# Reading a binding site one mutation at a time

A phenylalanine on a β-strand sits at the heart of this site, and a good binder has to cover its greasy, aromatic face. The target is a BrnT family toxin from Verrucomicrobiota, and the binder is a small helical protein of 87 residues.

Target sequence: MEFDWINSPAGLGDLTPREVEETFEDPFSIRLLPELDDSSDARYFILGRAVSGKLLFTVFWTDGKRYRIIQSRVMTEAEAGFYERKNAELNN

Starting binder sequence: SPLSREEMRRRLREVAEAGGLEGSLGVFEFLEYLIEQGQITREEITNYLDLLYGPPDDPRVSAKNRKRHHIMRNALLAVYREMQAAQ

Predicted structure:
């Protein structure tokens, strides 16, 4: 997995690139893949937890080799609720 | 009489399979959850879809993604109206 931070948008605020990368390694991450074809403008959501425990909502692009982060921020309470509910469904 | 959530999900799965929107079922389920929790506005629904498919007013957005945006927005606004009517 290779992140292209040079061509990713600025404005992570207080988040670090490493925290964002950690969420892609979260085994409980939820990847919302709205497009399954080879469209060059395909974007994806990931809901994932960083090592610190921060829950991040991230919008990204990928060609399967490189990853560009379009936006990343702490999840809203509602988004975190969805993350926790979906993971509870898988473990119950 | 509103459609049940199960019927709506079934119809969306059928449309997604026929139109290549299978990945969009996860997005629909996510946004449907936010609507049902009462924690998302009509504007916010559109903002999520803009992030995902691009704003439909942007000429750089593909015709395919404009269609996907339209389909998803209409389905989600139907859920939103149903939730509002139940309150």
């Amino acid at each position: 997995m290779e992140f292209d931070w040079i061509n990713s948008p600025a404005g992570l605020g207080d988040l670090t690139p490493r925290e964002v990368e950690e969420t892609f390694e979260d085994p409980f991450s939820i990847r919302l893949l709205p497009e399954l074809d080879d469209s060059s403008d395909a974007r994806y959501f990931i809901l994932g937890r960083a090592v610190s425990g921060k829950l991040l909502f991230t919008v990204f692009w990928t060609d399967g080799k490189r990853y560009r982060i379009i936006q990343s921020r702490v999840m809203t309470e509602a988004e975190a609720g969805f993350y926790e509910r979906k993971n509870a469904e898988l473990n119950n | 009489s509103p459609l049940s959530r199960e019927e709506m999900r079934r119809r969306l799965r059928e449309v997604a399979e026929a139109g290549g929107l299978e990945g969009s079922l996860g997005v629909f389920e996510f946004l449907e959850y936010l609507i049902e929790q009462g924690q998302i506005t009509r504007e916010e629904i559109t903002n999520y879809l803009d992030l995902l498919y691009g704003p439909p007013d942007d000429p750089r957005v593909s015709a395919k993604n404009r269609k996907r945006h339209h389909i998803m927005r209409n389905a989600l606004l139907a859920v939103y109206r149903e939730m509002q009517a139940a309150q």

That phenylalanine is the target's Phe45. Around it lie Leu32, Leu47 and Phe57, also on strands. To one side runs a loop from Leu33 to Arg43, rich in acids (Glu35, Asp37, Asp38, Asp41). To the other is a helix carrying Ala78, Glu79, Phe82, Arg85 and Lys86. In the starting model, the binder's Phe30, Tyr48, Leu51 and Leu52 cover Phe45, Tyr33 lies on the target helix, and Arg68 pairs with the acidic loop.

Structures and outcomes alike are computed estimates of interface quality, with no laboratory test behind them.

Each design below changes the template, the best binder so far. Try to guess each outcome before reading on.

## Ser24→Ala with Arg42→Glu

Ser24 sits in the loop before the binder's helix 2, lightly touching the target's Leu33 and Pro34. Arg42, on helix 3, has no steady target contact. What happens when the serine loses its hydroxyl and the arginine's charge is reversed?

Result: The pair is predicted to boost binding, so both mutations enter the template. Ala24 still grazes Leu33 and Pro34, and now Glu35 too, while Glu42 touches nothing steadily. Elsewhere, the binder's Val27 gains packing on Leu32, and Lys64 gains a salt bridge with Asp38. A small nonpolar side chain may suit the Leu33–Pro34 surface, though the two mutations are not separated.

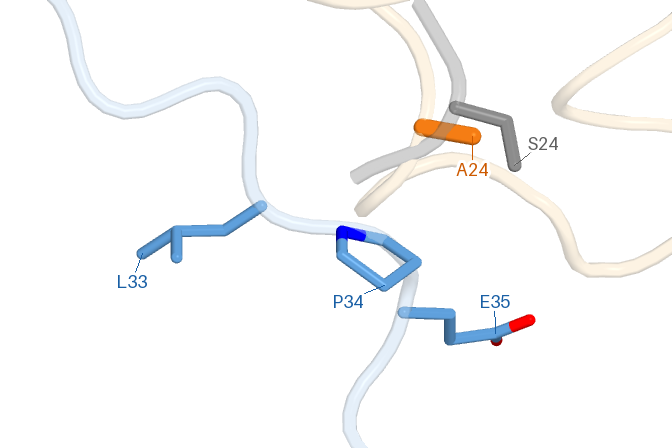
Close-up of Ser24→Ala near the target's Leu33, Pro34 and Glu35, with the old side chain gray, the new one orange and target residues blue. Here and below, any dashes link polar atoms that lie close in one sampled model; the description keeps to bonds found in a majority of the models.

## Tyr33→Glu with Gln39→Trp

Tyr33, on helix 2, packs on the target's Gly81, Phe82 and Arg85. Gln39, in the loop after that helix, packs on Ala78. Can a charge facing Arg85 and a large ring near Ala78 do better?

Result: Binding is predicted to diminish sharply, and the template stays as it was. Glu33 does form a salt bridge with Arg85 and still packs on Phe82, and Trp39 reaches both Ala78 and Gly81. However, the binder's Glu29 loses its salt bridge with Lys86 and its packing on Phe82. The new charge pair probably doesn't repay the loss of tyrosine's aromatic surface.

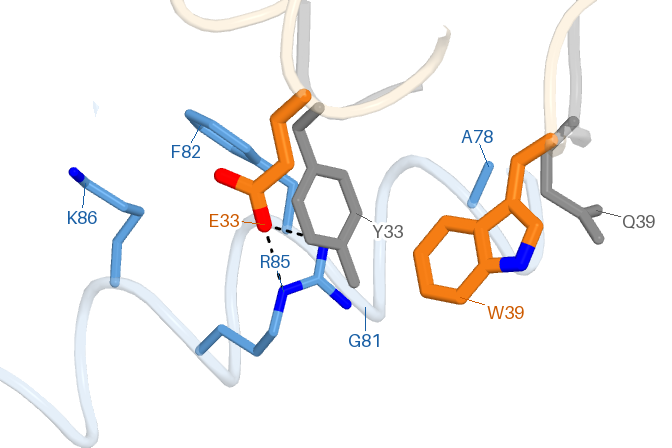
Close-up of Tyr33→Glu and Gln39→Trp with the target's Ala78, Gly81, Phe82, Arg85 and Lys86.

## Tyr48→His with Leu51→Phe

Both residues are on helix 3. Tyr48 packs on the target's Phe45 and Phe57 and hydrogen-bonds to Glu79, while Leu51 packs on Phe45. Would a smaller ring at one position and a larger one at the other still fit?

Result: This design is predicted to destabilize the complex severely, so the template is unchanged. The whole binder shifts in the model. His48 keeps only the hydrogen bond to Glu79, while Phe51 packs on Phe57, Val59, Gln71 and Arg73. Phenylalanine may simply be too bulky for leucine's place, but the histidine could share the blame.

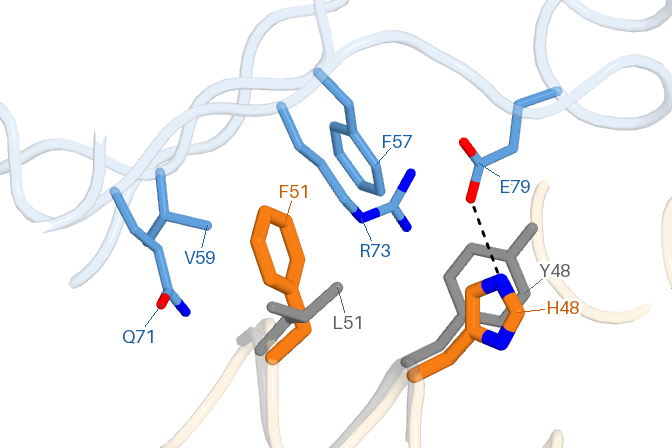
Close-up of Leu51→Phe and Tyr48→His, the old binder laid onto the new pose, with the target's Phe57, Val59, Gln71, Arg73 and Glu79.

## Gly26→Phe with Arg68→Tyr

Gly26, on helix 2, lightly touches the target's Leu32. Arg68, on helix 4, makes a salt bridge with Asp37. What if both become aromatic?

Result: A large loss of binding is predicted, and neither mutation is kept. Phe26 packs on Lys86, but Tyr68 has no steady contact. The binder's Lys64 also loses its salt bridges with Asp37 and Asp38. Tyrosine lacks the positive charge that paired with Asp37, which likely hurts beside so acidic a loop.

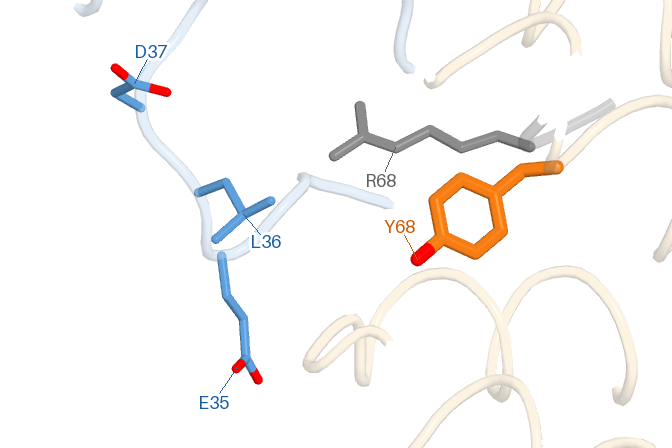
Close-up of Arg68→Tyr with the target's Glu35, Leu36 and Asp37.

## Leu52→Ile with Arg60→Tyr

Leu52, on helix 3, packs on the target's Pro34 and Phe45. Arg60, in the loop before helix 4, lightly touches Asp41. Leucine and isoleucine are the same size, so does the swap matter?

Result: The complex is predicted to be strongly destabilized, and the template stands. Ile52 packs on the same two residues, Tyr60 makes no steady contact, and Glu29 loses its packing on Phe82. These modest changes don't explain so large a drop, nor show which mutation is responsible.

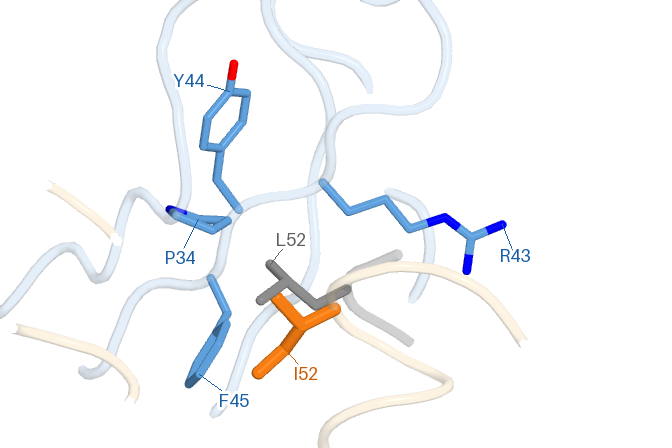
Close-up of Leu52→Ile with the target's Pro34, Arg43, Tyr44 and Phe45.

## Glu22→Leu with Glu44→Lys

Glu22, in the loop before helix 2, sits close to the target's Glu35, acid facing acid. Glu44, on helix 3, has no steady target contact. What follows when both negative charges go?

Result: This design is predicted to boost binding, and both mutations join the template. Leu22 lightly touches Glu35, and Lys44 still contacts nothing steadily. The binder's Tyr53 gains a hydrogen bond to the backbone of Pro34, although Lys64 and Asn65 lose their links to Asp38 and Asp41. Relief of the repulsion at Glu35 is a plausible reason.

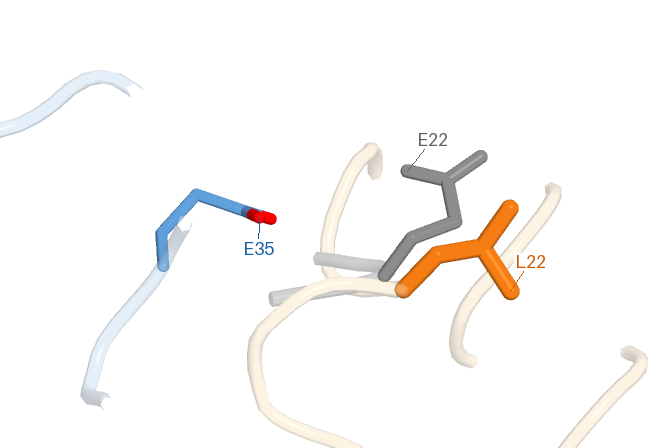
Close-up of Glu22→Leu beside the target's Glu35.

## Leu21→His with Tyr33→Gln

Leu21, in the same loop, lightly touches the target's Pro34 and Glu35. Tyr33 again packs on Gly81, Phe82 and Arg85. Can an uncharged polar side chain stand in for the tyrosine?

Result: Binding is predicted to diminish greatly, so the template remains. The model no longer places the binder reliably, which leaves no new contacts to interpret. Glutamine has no aromatic ring to lay on Phe82, a likely handicap, but His21 may contribute as well.

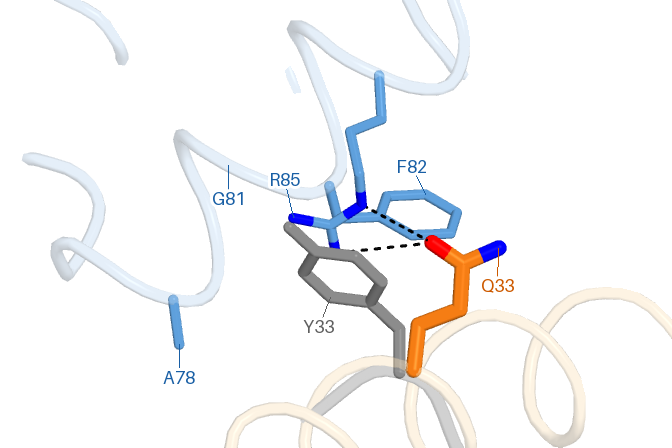
Close-up of Tyr33→Gln with the target's Ala78, Gly81, Phe82 and Arg85.

## Ala24→Trp with Phe30→Met

Ala24 lightly touches the target's Leu33, Pro34 and Glu35. Phe30, on helix 2, packs on Leu32, Leu47, Phe57, Glu79 and Phe82. Does more bulk in the loop, with a flexible greasy chain on the helix, improve the fit?

Result: The prediction is a strongly destabilized complex, and the template is kept. Trp24 packs on Pro34, and Met30 still covers Leu32, Phe45, Phe57 and Phe82. Yet Gly23 loses its backbone hydrogen bond to Glu35, and Tyr53 loses its bond to the backbone of Pro34. The large tryptophan may crowd this loop, though Met30 could also be at fault.

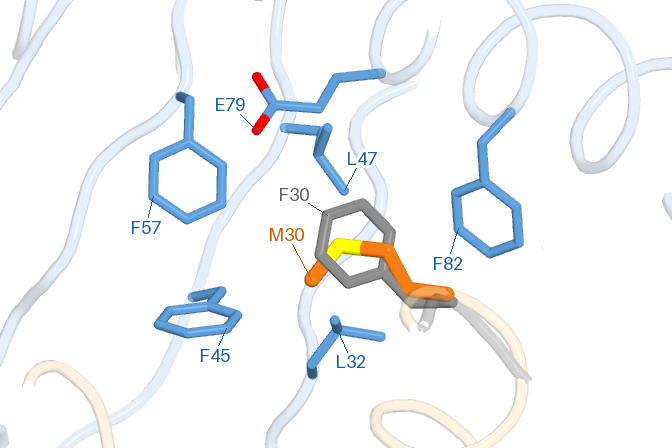
Close-up of Phe30→Met with the target's Leu32, Phe45, Leu47, Phe57, Glu79 and Phe82.

## Tyr48→His with Gly54→Ser

Tyr48 packs on the target's Phe45 and Phe57 and hydrogen-bonds to Glu79. Gly54, in the loop after helix 3, has no steady target contact. With Leu51 left alone, is histidine tolerated?

Result: Far weaker binding is predicted, and the template doesn't change. His48 keeps all of the tyrosine's contacts, and Ser54 lightly touches Arg43. The one visible loss is Gly23's backbone hydrogen bond to Glu35. The contacts don't account for the size of the fall.

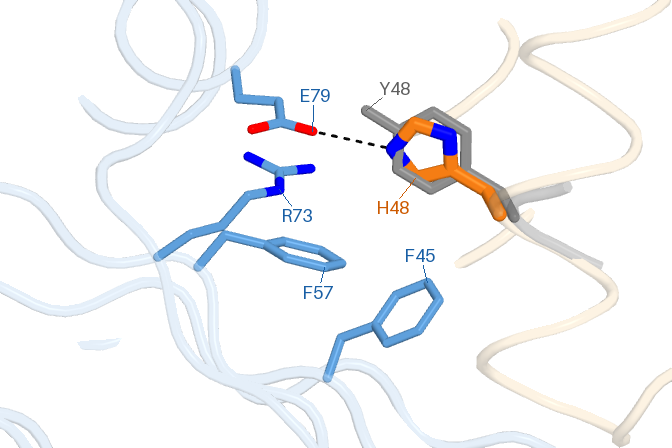
Close-up of Tyr48→His with the target's Phe45, Phe57, Arg73 and Glu79.

## Arg9→Lys with Tyr53→Phe

Arg9, on helix 1, sits near the target's Arg85, like charge near like. Tyr53, at the end of helix 3, packs on Pro34 and hydrogen-bonds to its backbone. How much does one hydroxyl matter?

Result: This design is predicted to diminish binding severely, so the old template carries on. Phe53 still packs on Pro34 but cannot make the hydrogen bond, and Lys9 has no steady contact. Leu51 also loses its packing on Phe45. The missing hydroxyl is a reasonable suspect, with Lys9 not ruled out.

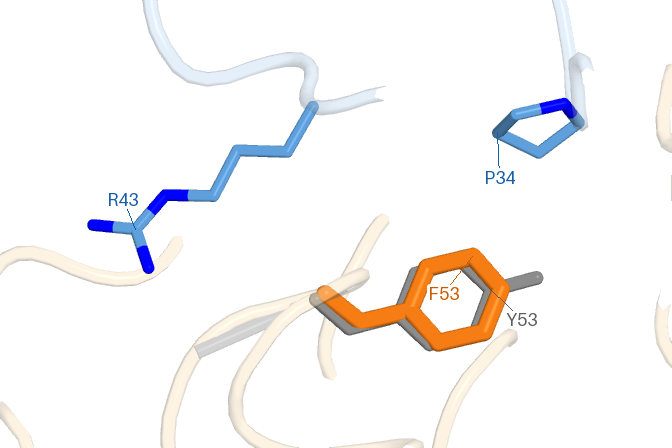
Close-up of Tyr53→Phe with the target's Pro34 and Arg43.

## Gly19→His with Leu76→Val

Gly19, at the end of helix 1, and Leu76, on helix 4, have no steady target contact. Can mutations away from the interface change anything?

Result: They are predicted to stabilize the complex, and both are carried forward. Neither new residue touches the target steadily. Elsewhere, the binder's Glu36 gains a salt bridge with Arg85, and Ser62 gains hydrogen bonds to Asp41, while Phe30 gives up Leu47 and Phe57. Any benefit must be indirect, and the contacts don't show how it arises.

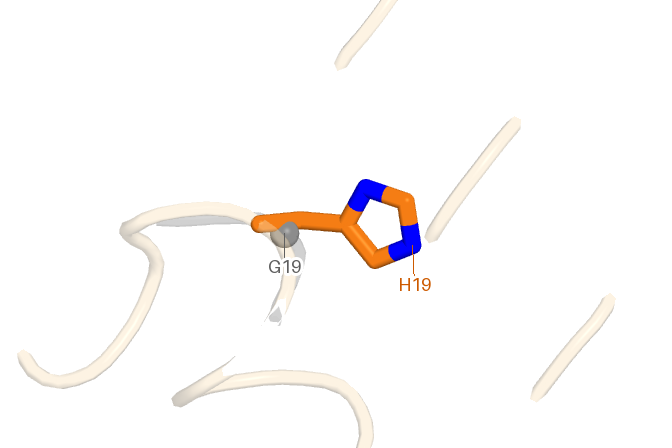
Close-up of Gly19→His, with no target residue close enough to be drawn.

## Gly23→Asp with Gly26→Ala

Gly23, in the loop before helix 2, makes a backbone hydrogen bond to the target's Glu35. Gly26 lightly touches Leu32. Would side chains here add useful contact?

Result: Binding is predicted to drop a long way, and both glycines stay in the template. Asp23 packs on Pro34 and Glu35, and its side chain hydrogen-bonds to the backbone of Glu35. Ala26 touches Leu32 as lightly as before. Meanwhile Val27 loses Leu32, and Tyr53 loses its bond to Pro34. Placing an acid beside Glu35 is probably unfavorable, though Ala26 may matter too.

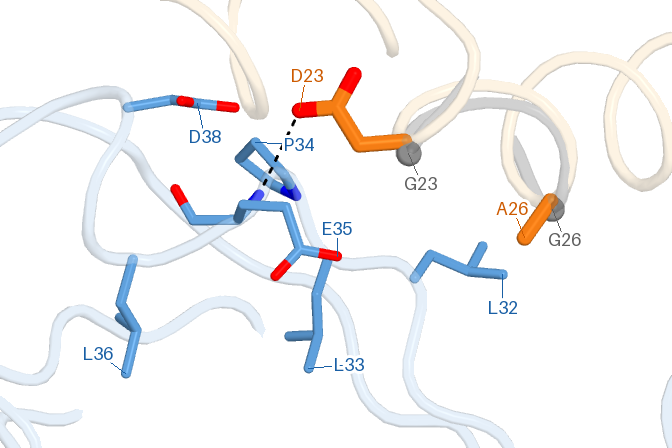
Close-up of Gly23→Asp and Gly26→Ala with the target's Leu32, Leu33, Pro34, Glu35, Leu36 and Asp38.

## Ala24→Ser with Lys67→Ala

Ala24 lightly touches the target's Leu33, Pro34 and Glu35, and Lys67, on helix 4, has no steady contact. Does the starting serine work better in the present template?

Result: The complex is predicted to be much less stable, so Ala24 and Lys67 remain. Ser24 hydrogen-bonds to the backbone of Glu35, but Tyr53 loses its bond to the backbone of Pro34, and Ser62 loses its backbone bond to Asp41. The gain at position 24 may not cover those losses, and the part played by Ala67 is unclear.

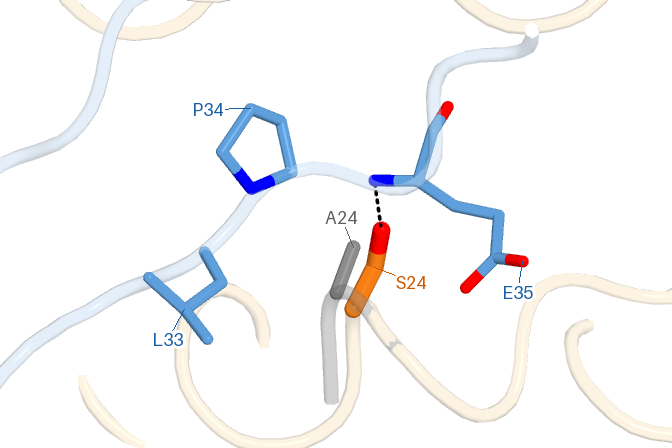
Close-up of Ala24→Ser with the target's Leu33, Pro34 and Glu35.

## Leu34→Thr with Leu51→Phe

Leu34, on helix 2, packs on the target's Ala78. Leu51 packs on Phe45 and Val59. Can either leucine be replaced here?

Result: A severe loss of binding is predicted, and the template is untouched. The binder has no dependable position in this model, so there are no contacts to compare. Threonine is smaller and more polar than leucine, and phenylalanine is bulkier; either mismatch could contribute.

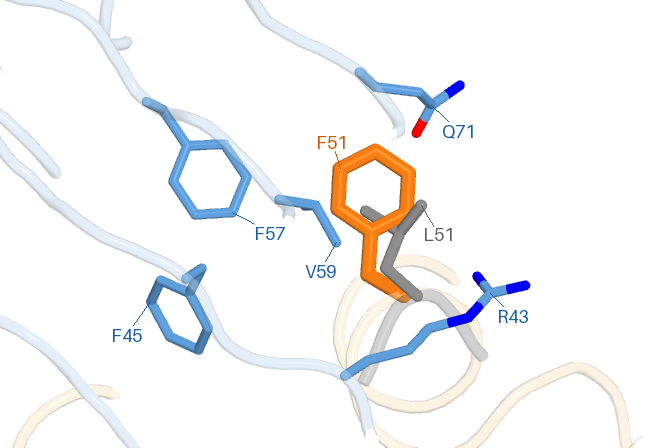
Close-up of Leu51→Phe with the target's Arg43, Phe45, Phe57, Val59 and Gln71.

## Lys44→Ala with Val61→Thr

Lys44, on helix 3, has no steady target contact. Val61, in the loop before helix 4, lightly touches Asp41. Does trimming one and adding polarity to the other matter?

Result: Binding is predicted to stay about the same, so the template is retained. Neither Ala44 nor Thr61 has a steady contact. That fits with positions that carry little of the interface.

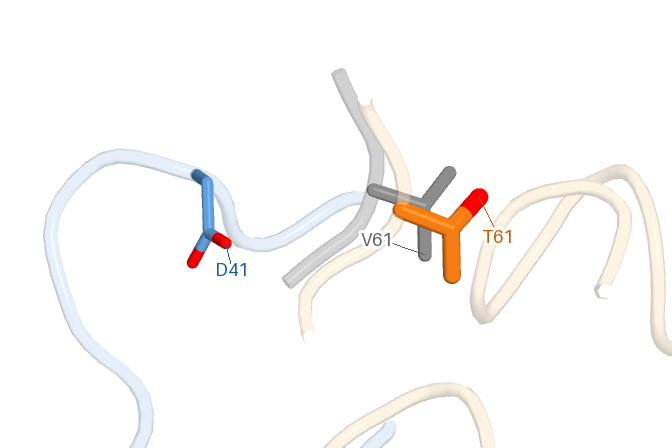
Close-up of Val61→Thr near the target's Asp41.

## Leu21→Ile with Glu29→Trp

Leu21 lightly touches the target's Pro34 and Glu35. Glu29, on helix 2, packs on Phe82 and Lys86 and forms a salt bridge with Lys86, although Glu89 is a nearby like charge. Is an aromatic ring a fair trade for the acid?

Result: This design is predicted to destabilize the complex strongly, and it is set aside. Trp29 only grazes Phe82, and the salt bridge is gone. Ile21 packs on Glu35, while Ser62 loses its side-chain hydrogen bond to Asp41. Losing the negative charge opposite Lys86 is the likeliest cost.

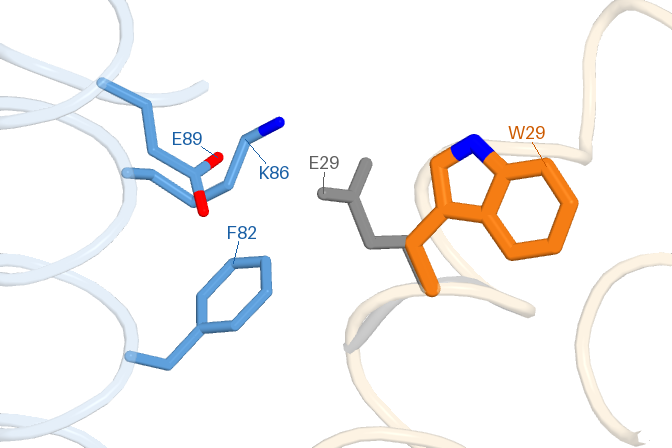
Close-up of Glu29→Trp with the target's Phe82, Lys86 and Glu89.

## Ala24→Leu with Leu52→Arg

Ala24 lightly touches the target's Leu33, Pro34 and Glu35. Leu52 packs on Pro34, Tyr44 and Phe45. What if the loop gains bulk and the helix gains a positive charge?

Result: Binding is predicted to suffer heavily, leaving the template in place. Leu24 packs on Pro34. Arg52 packs on Pro34 and Phe45, and its side chain hydrogen-bonds to the backbone of Arg43. But Val27 loses Leu32, and Tyr48 loses Phe45. A charged side chain probably suits this greasy patch poorly, especially near Arg43.

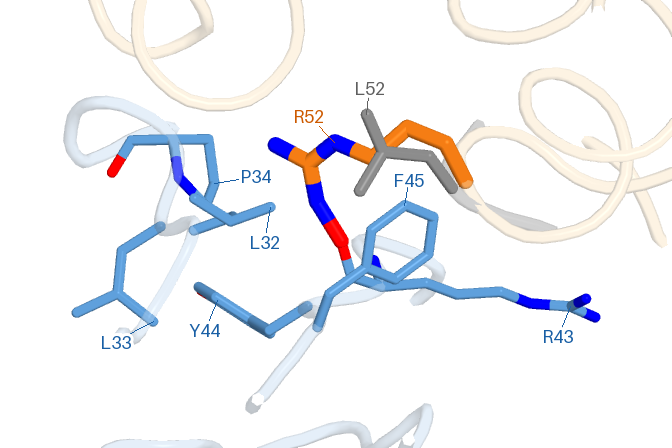
Close-up of Leu52→Arg with the target's Leu32, Leu33, Pro34, Arg43, Tyr44 and Phe45.

## Val27→Leu with Leu52→Ala

Val27, on helix 2, packs on the target's Leu32. Leu52 packs on Pro34, Tyr44 and Phe45. Can a larger residue at one position offset a smaller one at the other?

Result: The design is predicted to diminish binding, plainly though not drastically, and the template holds. Leu27 packs on Phe45 instead of Leu32. Ala52 keeps Phe45 and forms a backbone hydrogen bond with Arg43, but loses Pro34 and Tyr44. Alanine is probably too small to fill leucine's place.

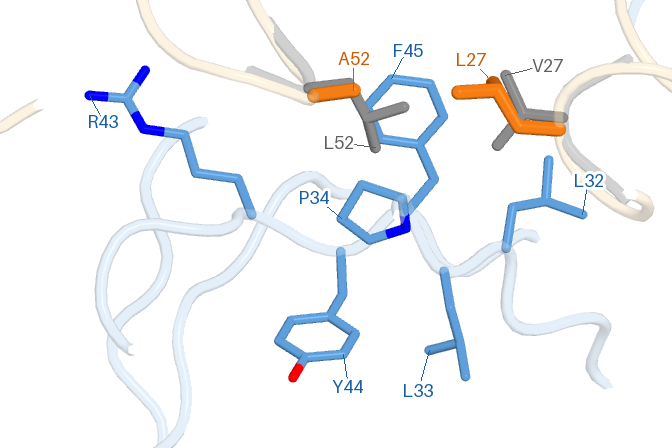
Close-up of Leu52→Ala and Val27→Leu with the target's Leu32, Leu33, Pro34, Arg43, Tyr44 and Phe45.

## The best design

The overall best is the template carrying Ser24→Ala, Arg42→Glu, Glu22→Leu, Glu44→Lys, Gly19→His and Leu76→Val. It is predicted to bind far better than the starting binder.

Final binder sequence: SPLSREEMRRRLREVAEAHGLLGALGVFEFLEYLIEQGQITEEKITNYLDLLYGPPDDPRVSAKNRKRHHIMRNAVLAVYREMQAAQ

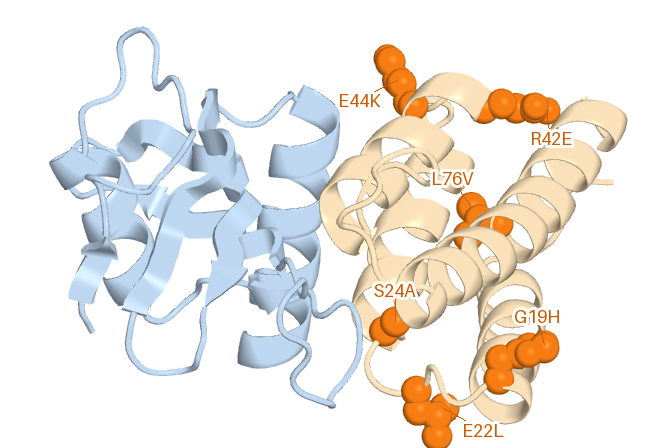
The whole final complex, target pale blue and binder pale orange, with the side chains that differ from the start shown as orange spheres.

## What this target wants from a binder

The predictions favor a greasy, well-fitted center. Around the target's Phe45, that means leucine at binder positions 51 and 52 and tyrosine at 48. Every substitution tried at these positions comes with a predicted loss, though always alongside a second mutation. Phe30 and Leu34 also look worth keeping, on thinner evidence.

Over the target's helix, they favor tyrosine at 33, where neither glutamate nor glutamine serves, and an acid at 29 to pair with Lys86. At the acidic loop, they favor arginine at 68 facing Asp37, tyrosine at 53 to pack on and hydrogen-bond to Pro34, and no acid at 22 or 23 near Glu35. Position 24 seems to want small, nonpolar alanine: serine, leucine and tryptophan all appear in weaker designs.

Avoid trading a fitted side chain for sheer bulk, or counting a new contact as a gain before checking what is lost elsewhere. Because mutations come in pairs, most of these lessons are likely rather than proven, and testing each mutation alone would sharpen them.